The target is a Crp/Fnr family transcriptional regulator from Enterobacterales, and the sequence shown may be only one domain of it. The binder is a 64-residue minibinder.

Target: MFINDLSRKKRVAKNEYIYQSGTPVRALYALRRGIAKVYDAQNTLQGVVFPGQVVGVDELFASHYQYSVQAATEVEVCELQNRHFYQISQITQDFTNLIIHILSRSAKEKQQLISVLVKPDGLQKVSDFIQLMANTRKEYGFDHHDFELPLNKKELAQLLGISQSTLARALDTLVEQQIIAVNKKEITLL

Starting binder: DRLIRLLFRVVLRLKESKKGSNNYYEYLFAAIFGLIEVLEENPDRSDEDIIEESVEYAEEFYEN

Co-folded model of the target and the binder:
């Protein structure tokens, strides 16, 4: 269990955890800046978290987190601790509606990722994944034409269920077709 | 009790200033967090200043 720093902002350094699988559930976290990765208890990458998105809402009624959320860059988070939920819910229905809204968006985001993962074609998987990430950024009001994807090729290939060589060929094809440009870990939609 | 009054005022401020924004609930989440943090860090600050900082915190979140 991490004791929140009593400073004004909650910063998590690259490679440190917002929360870890197996620790007691104590809070929800909204990602304000940076990018995070979600891992299951076997350290299998499950997804990527962009600014505007909330993590931990799927764990609200669990005693212990089932997933880990690790900073892929330095991140800044807003933390809302469980001990405040009852008090806030007593004074505004907007808080309850907030939680329902966040749950609904989280479920939709997971469904969108599933739609990518079930595609049989590696090129289509990679193309659709990049477009999903751009669309997610657009929905939260961020630049969707240029963005960082701080995943190594091994992790991305594992997430998509394809070989690293298939991933590399797919990316080369998308660059050749002038659909994207890639500079290190930055992706530009063309 | 103070938290309750402040939270009510923050919610009212956001309802008045927004226009059915797609981000209203994310904005509200950030403002609630800002309120709790500002109040815990600055219990002697005036109610109005805490409300303003809480709304500003949410606005910074929304605008990056």
């Amino acid at each position: 269990m991490f004791i929140n720093d009593l400073s004004r902002k909650k910063r998590v350094a690259k490679n440190e955890y917002i929360y870890q699988s197996g620790t007691p559930v104590r809070a929800l976290y909204a990602l304000r800046r940076g990018i995070a990765k979600v891992y299951d208890a076997q350290n299998t990458l499950q997804g990527v978290v962009f600014p505007g998105q909330v993590v931990g809402v799927d764990e609200l009624f669990a005693s212990h987190y089932q997933y880990s959320v690790q900073a892929a860059t330095e991140v800044e988070v807003c933390e809302l601790q469980n001990r405040h939920f009852y008090q806030i819910s007593q004074i505004t229905q907007d808080f309850t509606n907030l939680i329902i809204h966040i749950l609904s968006r989280s479920a939709k985001e997971k469904q969108q990722l599933i739609s990518v993962l079930v595609k049989p074609d590696g090129l289509q998987k990679v193309s659709d994944f990049i477009q999903l990430m751009a669309n997610t950024r657009k929905e939260y009001g961020f630049d969707h034409h240029d963005f960082e994807l701080p995943l190594n090729k091994k992790e991305l290939a594992q997430l998509l269920g394809i070989s690293q060589s298939t991933l590399a060929r797919a990316l080369d094809t998308l660059v050749e077709q002038q659909i994207i440009a890639v500079n290190k870990k930055e992706i530009t939609l063309l | 009790d103070r938290l309750i009054r402040l939270l009510f005022r923050v919610v009212l401020r956001l309802k008045e200033s927004k226009k059915g924004s797609n981000n209203y609930y994310e904005y509200l989440f950030a403002a609630i967090f800002g309120l709790i943090e500002v109040l815990e860090e600055n219990p002697d600050r005036s109610d109005e200043d805490i409300i303003e900082e809480s709304v500003e915190y949410a606005e910074e979140f929304y605008e990056n």

Every structure described here, and the effect of every sequence change, is inferred by computation and not measured in an experiment.

### Variant 1: F33H

F33H against the reference, here the starting design: predicted better. Position 33 lies in the binder's helix 2, where F33 packs against the target's K10, C78 and E79. H33 keeps all three contacts and adds a side-chain hydrogen bond to the backbone of E79. Probably the imidazole suits this strand edge because it is aromatic enough to pack and polar enough to bond. The variant becomes the new reference.

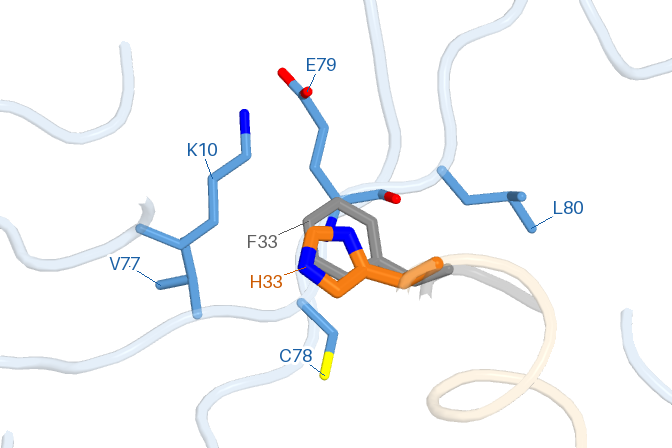
Close-up of F33H, with the old side chain in gray, the new one in orange and the target's K10, V77, C78, E79 and L80 in blue. These views use one predicted model apiece and draw its polar contacts as dashes; some don't hold up in repeat predictions, and the text doesn't count them.

### Variant 2: F8Q + I36L + Y57H

Given F8Q + I36L + Y57H, the variant is expected to fall short of the reference in binding the target. In helix 1, Q8 packs on the target's I91, which F8 hardly meets; in helix 2, L36 keeps I36's packing on H84. The visible loss is in helix 3. Y57 packs on L6, R32 and C78 and hydrogen-bonds to R32 through both backbone and side chain, whereas H57 makes only marginal contacts. The smaller, more polar ring may fill this patch poorly, though the three replacements are not separated. The reference stands.

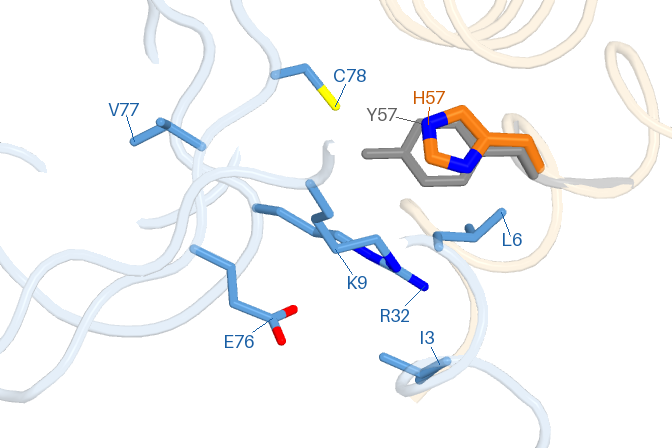
Close-up of Y57H beside the target's I3, L6, K9, R32, E76, V77 and C78.

### Variant 3: I4F + V38R + Y57F

Once the I4F + V38R + Y57F variant is considered, binding to the target is expected to increase relative to the reference. In helix 1, F4 packs on the target's I91 as I4 does. In helix 2, R38 packs on L6, where V38 has little contact. In helix 3, F57 gives up the side-chain hydrogen bond to R32 but keeps the backbone one, along with packing on R32 and C78. An aromatic ring at 57 therefore seems to matter more than its hydroxyl, though which replacement brings the gain is unknown. All three are carried forward.

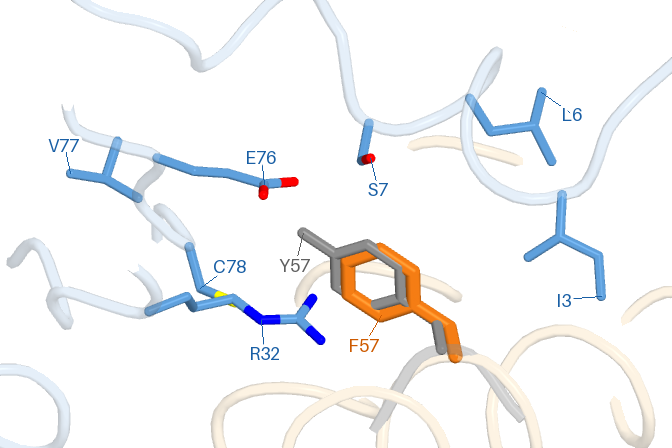
Close-up of Y57F beside the target's I3, L6, S7, R32, E76, V77 and C78.

### Variant 4: L3S + F29Y + R38V

L3S + F29Y + R38V against the reference: predicted far worse. F29, in the middle of helix 2, is buried among the target's L28, Y29, A30, V54, C78, E79, L80, L98 and I102. Y29 keeps about half of these neighbours and gains side-chain hydrogen bonds to the backbone of A30 and C78. Elsewhere, S3 loses L3's packing on Q87, and V38 loses R38's packing on L6. Lost side-chain bulk at 3 and 38 may contribute, but the blame cannot be divided. The reference is unchanged.

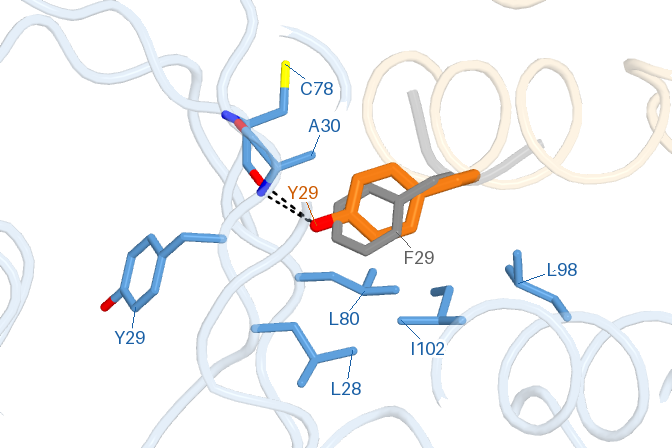
Close-up of F29Y beside the target's L28, Y29, A30, C78, L80, L98 and I102.

### Variant 5: V11T + E37I + E60Y

Given V11T + E37I + E60Y, the variant is expected to bind the target less well than the reference. In helix 1, T11 largely loses V11's packing on the target's T92, perhaps because threonine is the more polar of the two. In helix 2, I37 packs on L6 just as E37 does. In helix 3, Y60 gains a backbone hydrogen bond to R32, as does its neighbour F61, while F57 no longer packs on R32. The contacts do not show which replacement costs most. The reference stands.

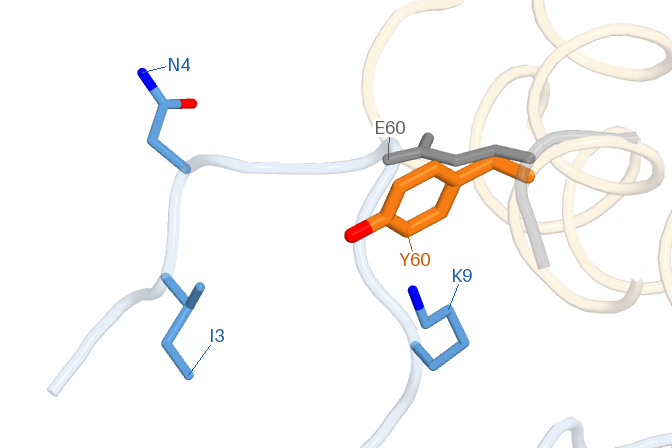
Close-up of E60Y beside the target's I3, N4 and K9.

### Variant 6: Y25F + F29M + R38K

Once the Y25F + F29M + R38K variant is considered, binding to the target is expected to fall far below the reference. All three positions are in helix 2. In the reference, Y25 packs on the target's N97, L98 and H101, F29 fills its large greasy pocket, and R38 packs on L6. In the variant the binder is no longer placed with confidence, so no new contacts can be read. Methionine may be a poor stand-in for the flat ring of F29, but nothing here isolates it. The reference is kept.

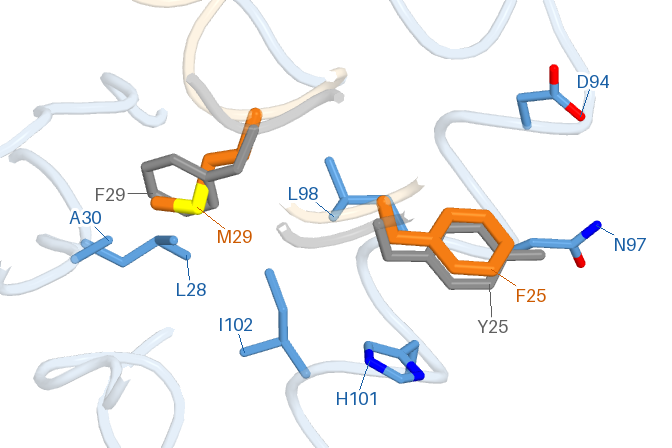
Close-up of F29M and Y25F beside the target's L28, A30, D94, N97, L98, H101 and I102.

### Variant 7: N23F + G34A + N42H

N23F + G34A + N42H against the reference: predicted better. N23, in the loop before helix 2, has no lasting contact, whereas F23 packs on the target's E139 and Y140. H42, in the loop after that helix, packs on L6, which N42 scarcely reaches. Position 34 touches nothing before or after. The added aromatic surface at 23 is a plausible source of the gain, not a proven one. All three replacements enter the new reference.

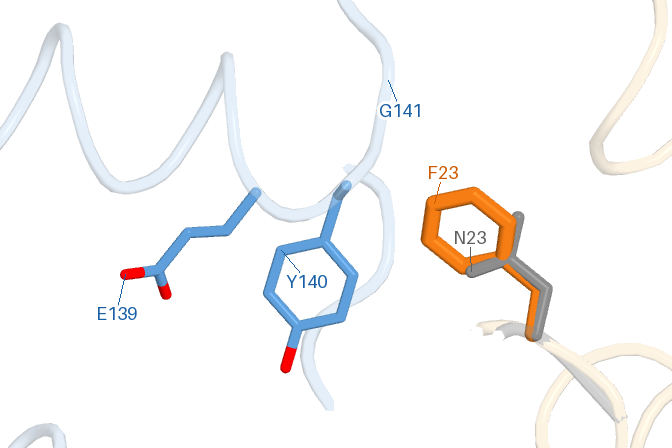
Close-up of N23F beside the target's E139, Y140 and G141.

### Variant 8: F4A + F8I + E26D + I36L

Given F4A + F8I + E26D + I36L, the variant is expected to surpass the reference in binding the target. In helix 1, A4 still packs on the target's I91, I8 now does so too, and L3 joins them. In helix 2, D26 exchanges E26's contacts with H101 for a salt bridge with R105, and L36 adds I88 to H84. V11 loses its packing on T92. More aliphatic contact around I91 may explain the gain, but the four replacements arrive together. This variant becomes the reference.

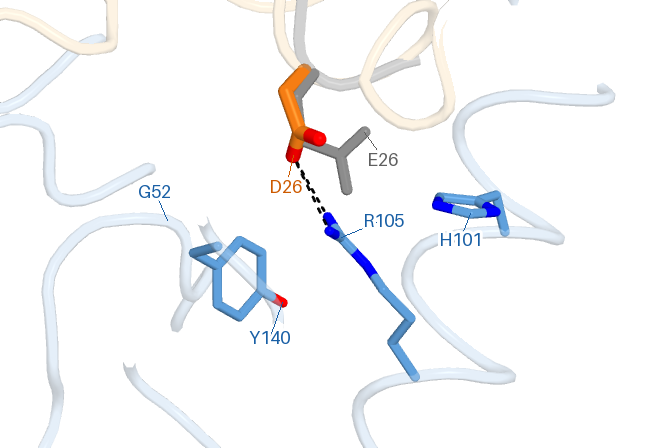
Close-up of E26D beside the target's G52, H101, R105 and Y140.

### Variant 9: F29Y

Once the F29Y variant is considered, binding to the target is expected to stay about level with the reference. Y29 drops the packing of F29 on the target's L28, Y29 and V54 but keeps A30, C78, L80, L98 and I102. It also gains side-chain hydrogen bonds to the backbone of L28, A30 and C78. The new polar contacts may offset the lost packing. Tested alone, tyrosine appears tolerable here, so the heavy loss seen when it came with L3S and R38V need not be its doing. The reference stays as it was.

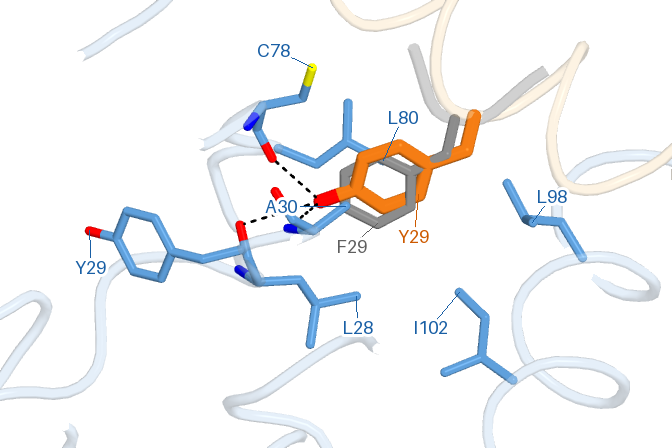
Close-up of F29Y, as a single replacement, beside the target's L28, Y29, A30, C78, L80, L98 and I102.

### Variant 10: L3Y + F29V + N64S

L3Y + F29V + N64S against the reference: predicted far worse. Y3, in helix 1, keeps L3's packing on the target's Q87 and I91 and adds I88. N64, at the binder's end, has only slight contacts, and S64 has none that last. The striking change is in helix 2, where V29 packs on L98 alone out of F29's eight neighbours. Valine is probably too small for this pocket, although the replacements are not tested apart. The reference stands.

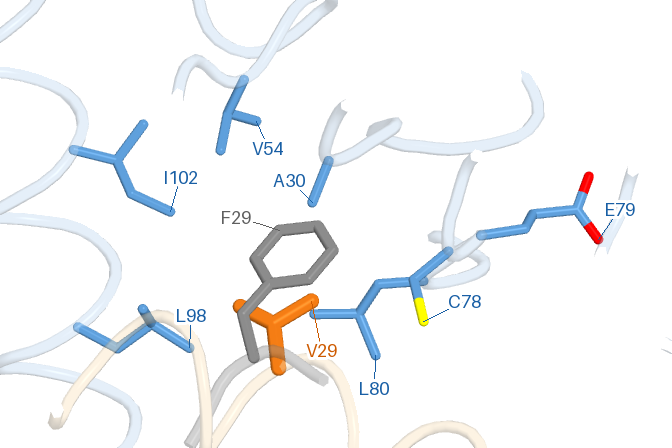
Close-up of F29V beside the target's A30, V54, C78, E79, L80, L98 and I102.

### Variant 11: D26L

Given D26L, the variant is expected to roughly equal the reference in binding the target. D26 holds a salt bridge with the target's R105; L26 gives it up and packs on G52 instead. New nonpolar contact may make up for the lost charge pairing, so the salt bridge looks useful but not essential. The reference does not change.

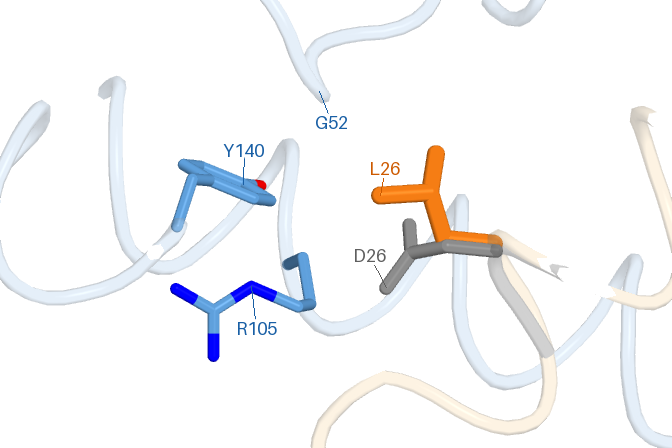
Close-up of D26L beside the target's G52, R105 and Y140.

### Variant 12: Y25Q + F29G + A58T

Once the Y25Q + F29G + A58T variant is considered, binding to the target is expected to decrease greatly relative to the reference. Y25 and F29 both pack on the target's L98, with Y25 also reaching N97 and H101, while A58 in helix 3 has no steady contact. The variant's placement is too uncertain to compare contacts. Glycine has no side chain to fill the pocket around F29, which may weigh heavily, but Y25Q changes a contact residue too. The reference is retained.

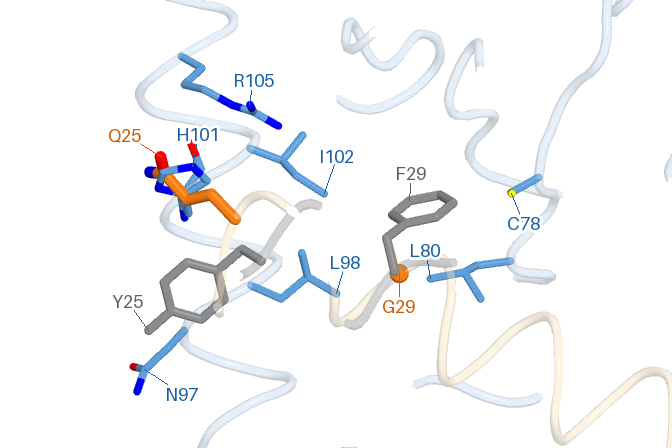
Close-up of F29G and Y25Q, the variant laid onto the earlier design's pose, beside the target's C78, L80, N97, L98, H101, I102 and R105.

### Variant 13: D1T + A4I + F29K + L36I

D1T + A4I + F29K + L36I against the reference: predicted far worse. D1 has no steady contact, A4 packs on the target's I91, and L36 packs on H84 and I88. F29 sits in its mostly nonpolar pocket, where a charged lysine would probably be costly to bury. The model settles on no reliable arrangement for the variant, so the share of each replacement stays open. The reference stands.

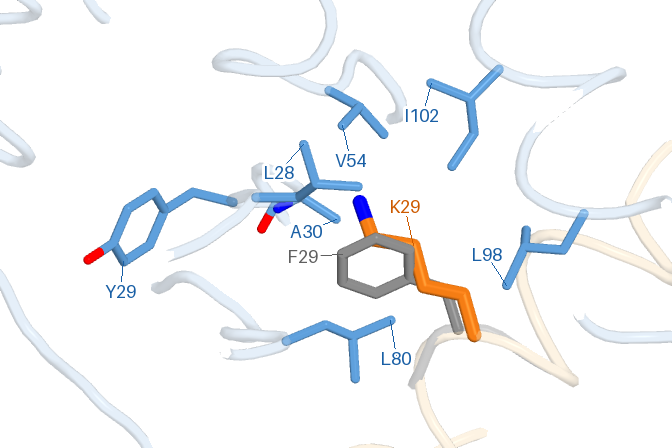
Close-up of F29K, the variant laid onto the earlier design's pose, beside the target's L28, Y29, A30, V54, L80, L98 and I102.

### Variant 14: F29N + R38E + E40Q + E63P

Given F29N + R38E + E40Q + E63P, the variant is expected to fall far short of the reference in binding the target. In the reference, R38 packs on the target's L6 and hydrogen-bonds to S7, E40 only grazes R83, and E63 has no steady contact. The variant's interface cannot be modelled with confidence. Asparagine is small and polar where F29 is large and greasy, a likely handicap, but three other replacements accompany it. The reference is unchanged.

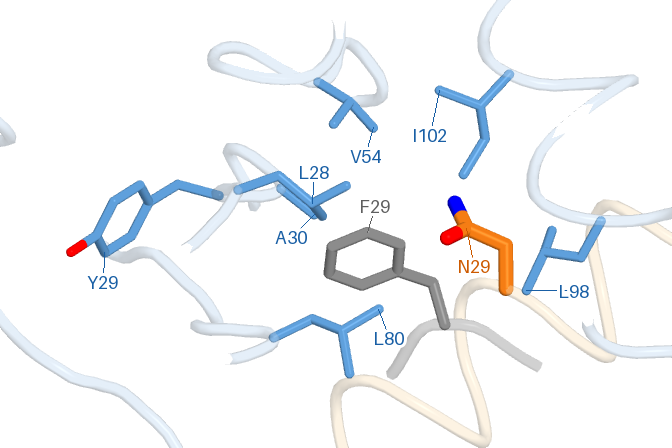
Close-up of F29N beside the target's L28, Y29, A30, V54, L80, L98 and I102.

### Variant 15: F23V + H33N + F61I

Once the F23V + H33N + F61I variant is considered, binding to the target is expected to decrease relative to the reference. V23 loses F23's packing on the target's E139 and Y140. N33 keeps the side-chain hydrogen bond to the backbone of E79 but no longer packs on C78. In helix 3, I61 packs on R32 as F61 does. Loss of aromatic surface at 23 and 33 may be the cause, without a way to weigh one against the other. The reference stands.

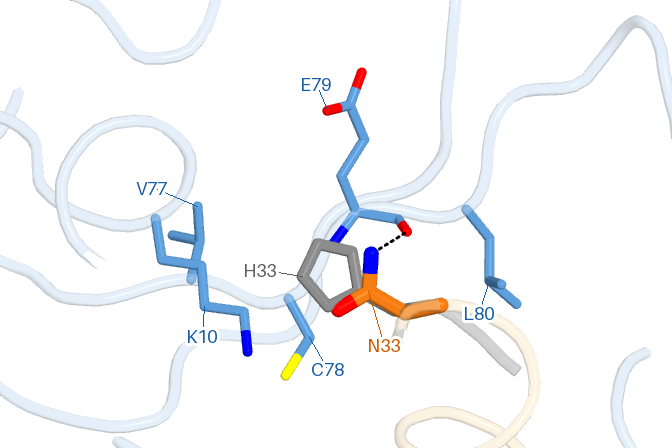
Close-up of H33N beside the target's K10, V77, C78, E79 and L80.

### Variant 16: L28W + F29V + H42N

L28W + F29V + H42N against the reference: predicted far worse. L28, in helix 2, packs on the target's D94 and L98, next to the pocket that F29 fills; H42 has no steady contact in this reference. No dependable pose emerges for the variant. Valine's small size at 29 is again a reasonable suspect, but the bulkier W28 could also be at fault. The reference is kept.

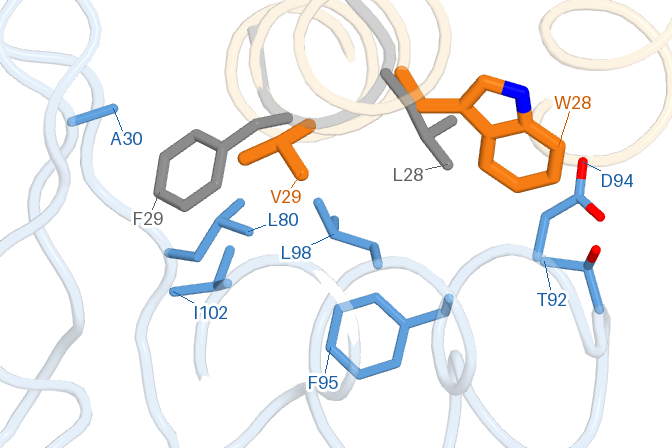
Close-up of F29V and L28W, the variant laid onto the earlier design's pose, beside the target's A30, L80, T92, D94, F95, L98 and I102.

### Variant 17: I32L + E40K + N64D

Given I32L + E40K + N64D, the variant is expected to come out about equal to the reference in binding the target. In helix 2, L32 keeps I32's packing on the target's L80 and I88 and adds F95. K40 places a positive charge near R83, where E40 had only slight contact, and D64 changes little. Extra nonpolar packing and like-charge repulsion may cancel out. The reference stays in place.

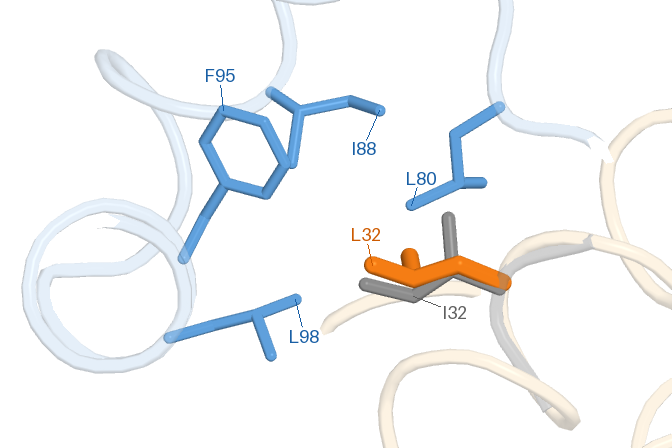
Close-up of I32L beside the target's L80, I88, F95 and L98.

### Variant 18: R38L + E53R + E60D

Once the R38L + E53R + E60D variant is considered, binding to the target is expected to increase relative to the reference. L38 still packs on the target's L6 but gives up R38's hydrogen bond to S7. In helix 3, R53 packs on L6 as E53 does, while D60 packs on I3 and forms a salt bridge with K9, where E60 only brushes R32. The new pairing of opposite charges may help, though the replacements are not separated. All three are carried forward.

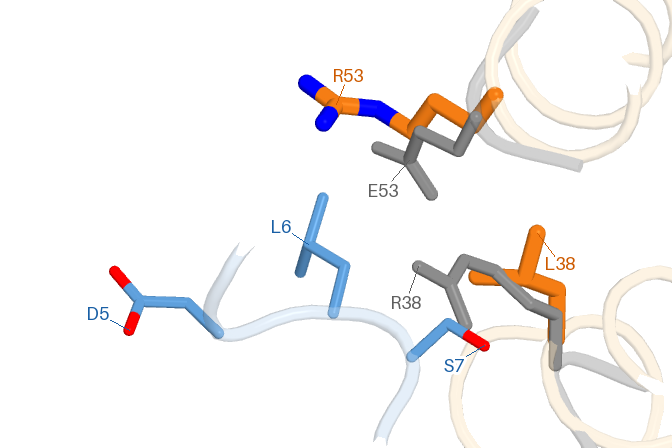
Close-up of R38L and E53R beside the target's D5, L6 and S7.

### The resulting design

The best design is the variant carrying R38L + E53R + E60D on top of the earlier retained replacements. It is predicted to bind far better than the starting design, with a confidently modelled interface.

Final binder: DRLARLLIRVVLRLKESKKGSNFYYDYLFAAIHALLELLEEHPDRSDEDIIERSVEFAEDFYEN

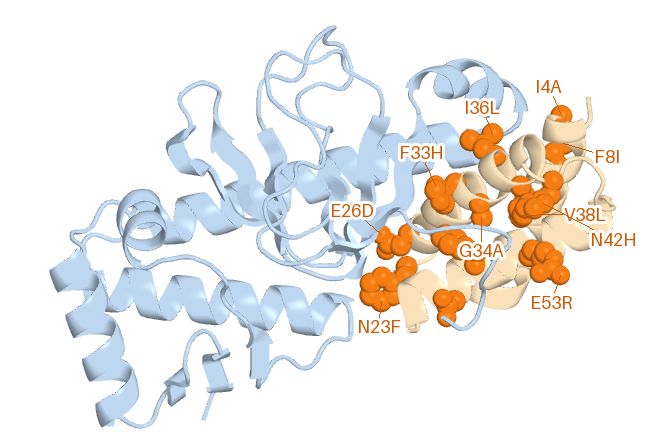
The whole final complex, target in pale blue and binder in pale orange, with side chains that differ from the start shown as orange spheres.

### What this target wants from a binder

The predictions favor a large aromatic side chain at binder position 29, facing the target's L28, A30, C78, L80, L98 and I102. Phenylalanine serves, and tyrosine is about as good when tested alone. Every variant with valine, methionine, glycine, lysine or asparagine there is predicted far worse, always in company with other replacements, so the pattern is strong but not proof.

Around this anchor, Y25 packs on N97, L98 and H101, and L28 on D94 and L98; both are best kept, since the only variants changing them fare badly. Along helix 1, modest aliphatic residues at 3, 4, 7 and 8 suit I91 and its neighbours. K15 and Y24 meet D94 but are never varied, so their worth is untested.

At 33, histidine is the best supported choice, combining packing with a hydrogen bond to the backbone of E79. At 57, phenylalanine looks suitable and histidine doubtful. An aromatic residue at 23, a leucine at 38 and an aspartate at 60 facing K9 all belong to improved variants, but none is proven alone. An acid at 26 can pair with R105, yet leucine does about as well. Above all, avoid small, flexible or charged side chains in the pocket at 29.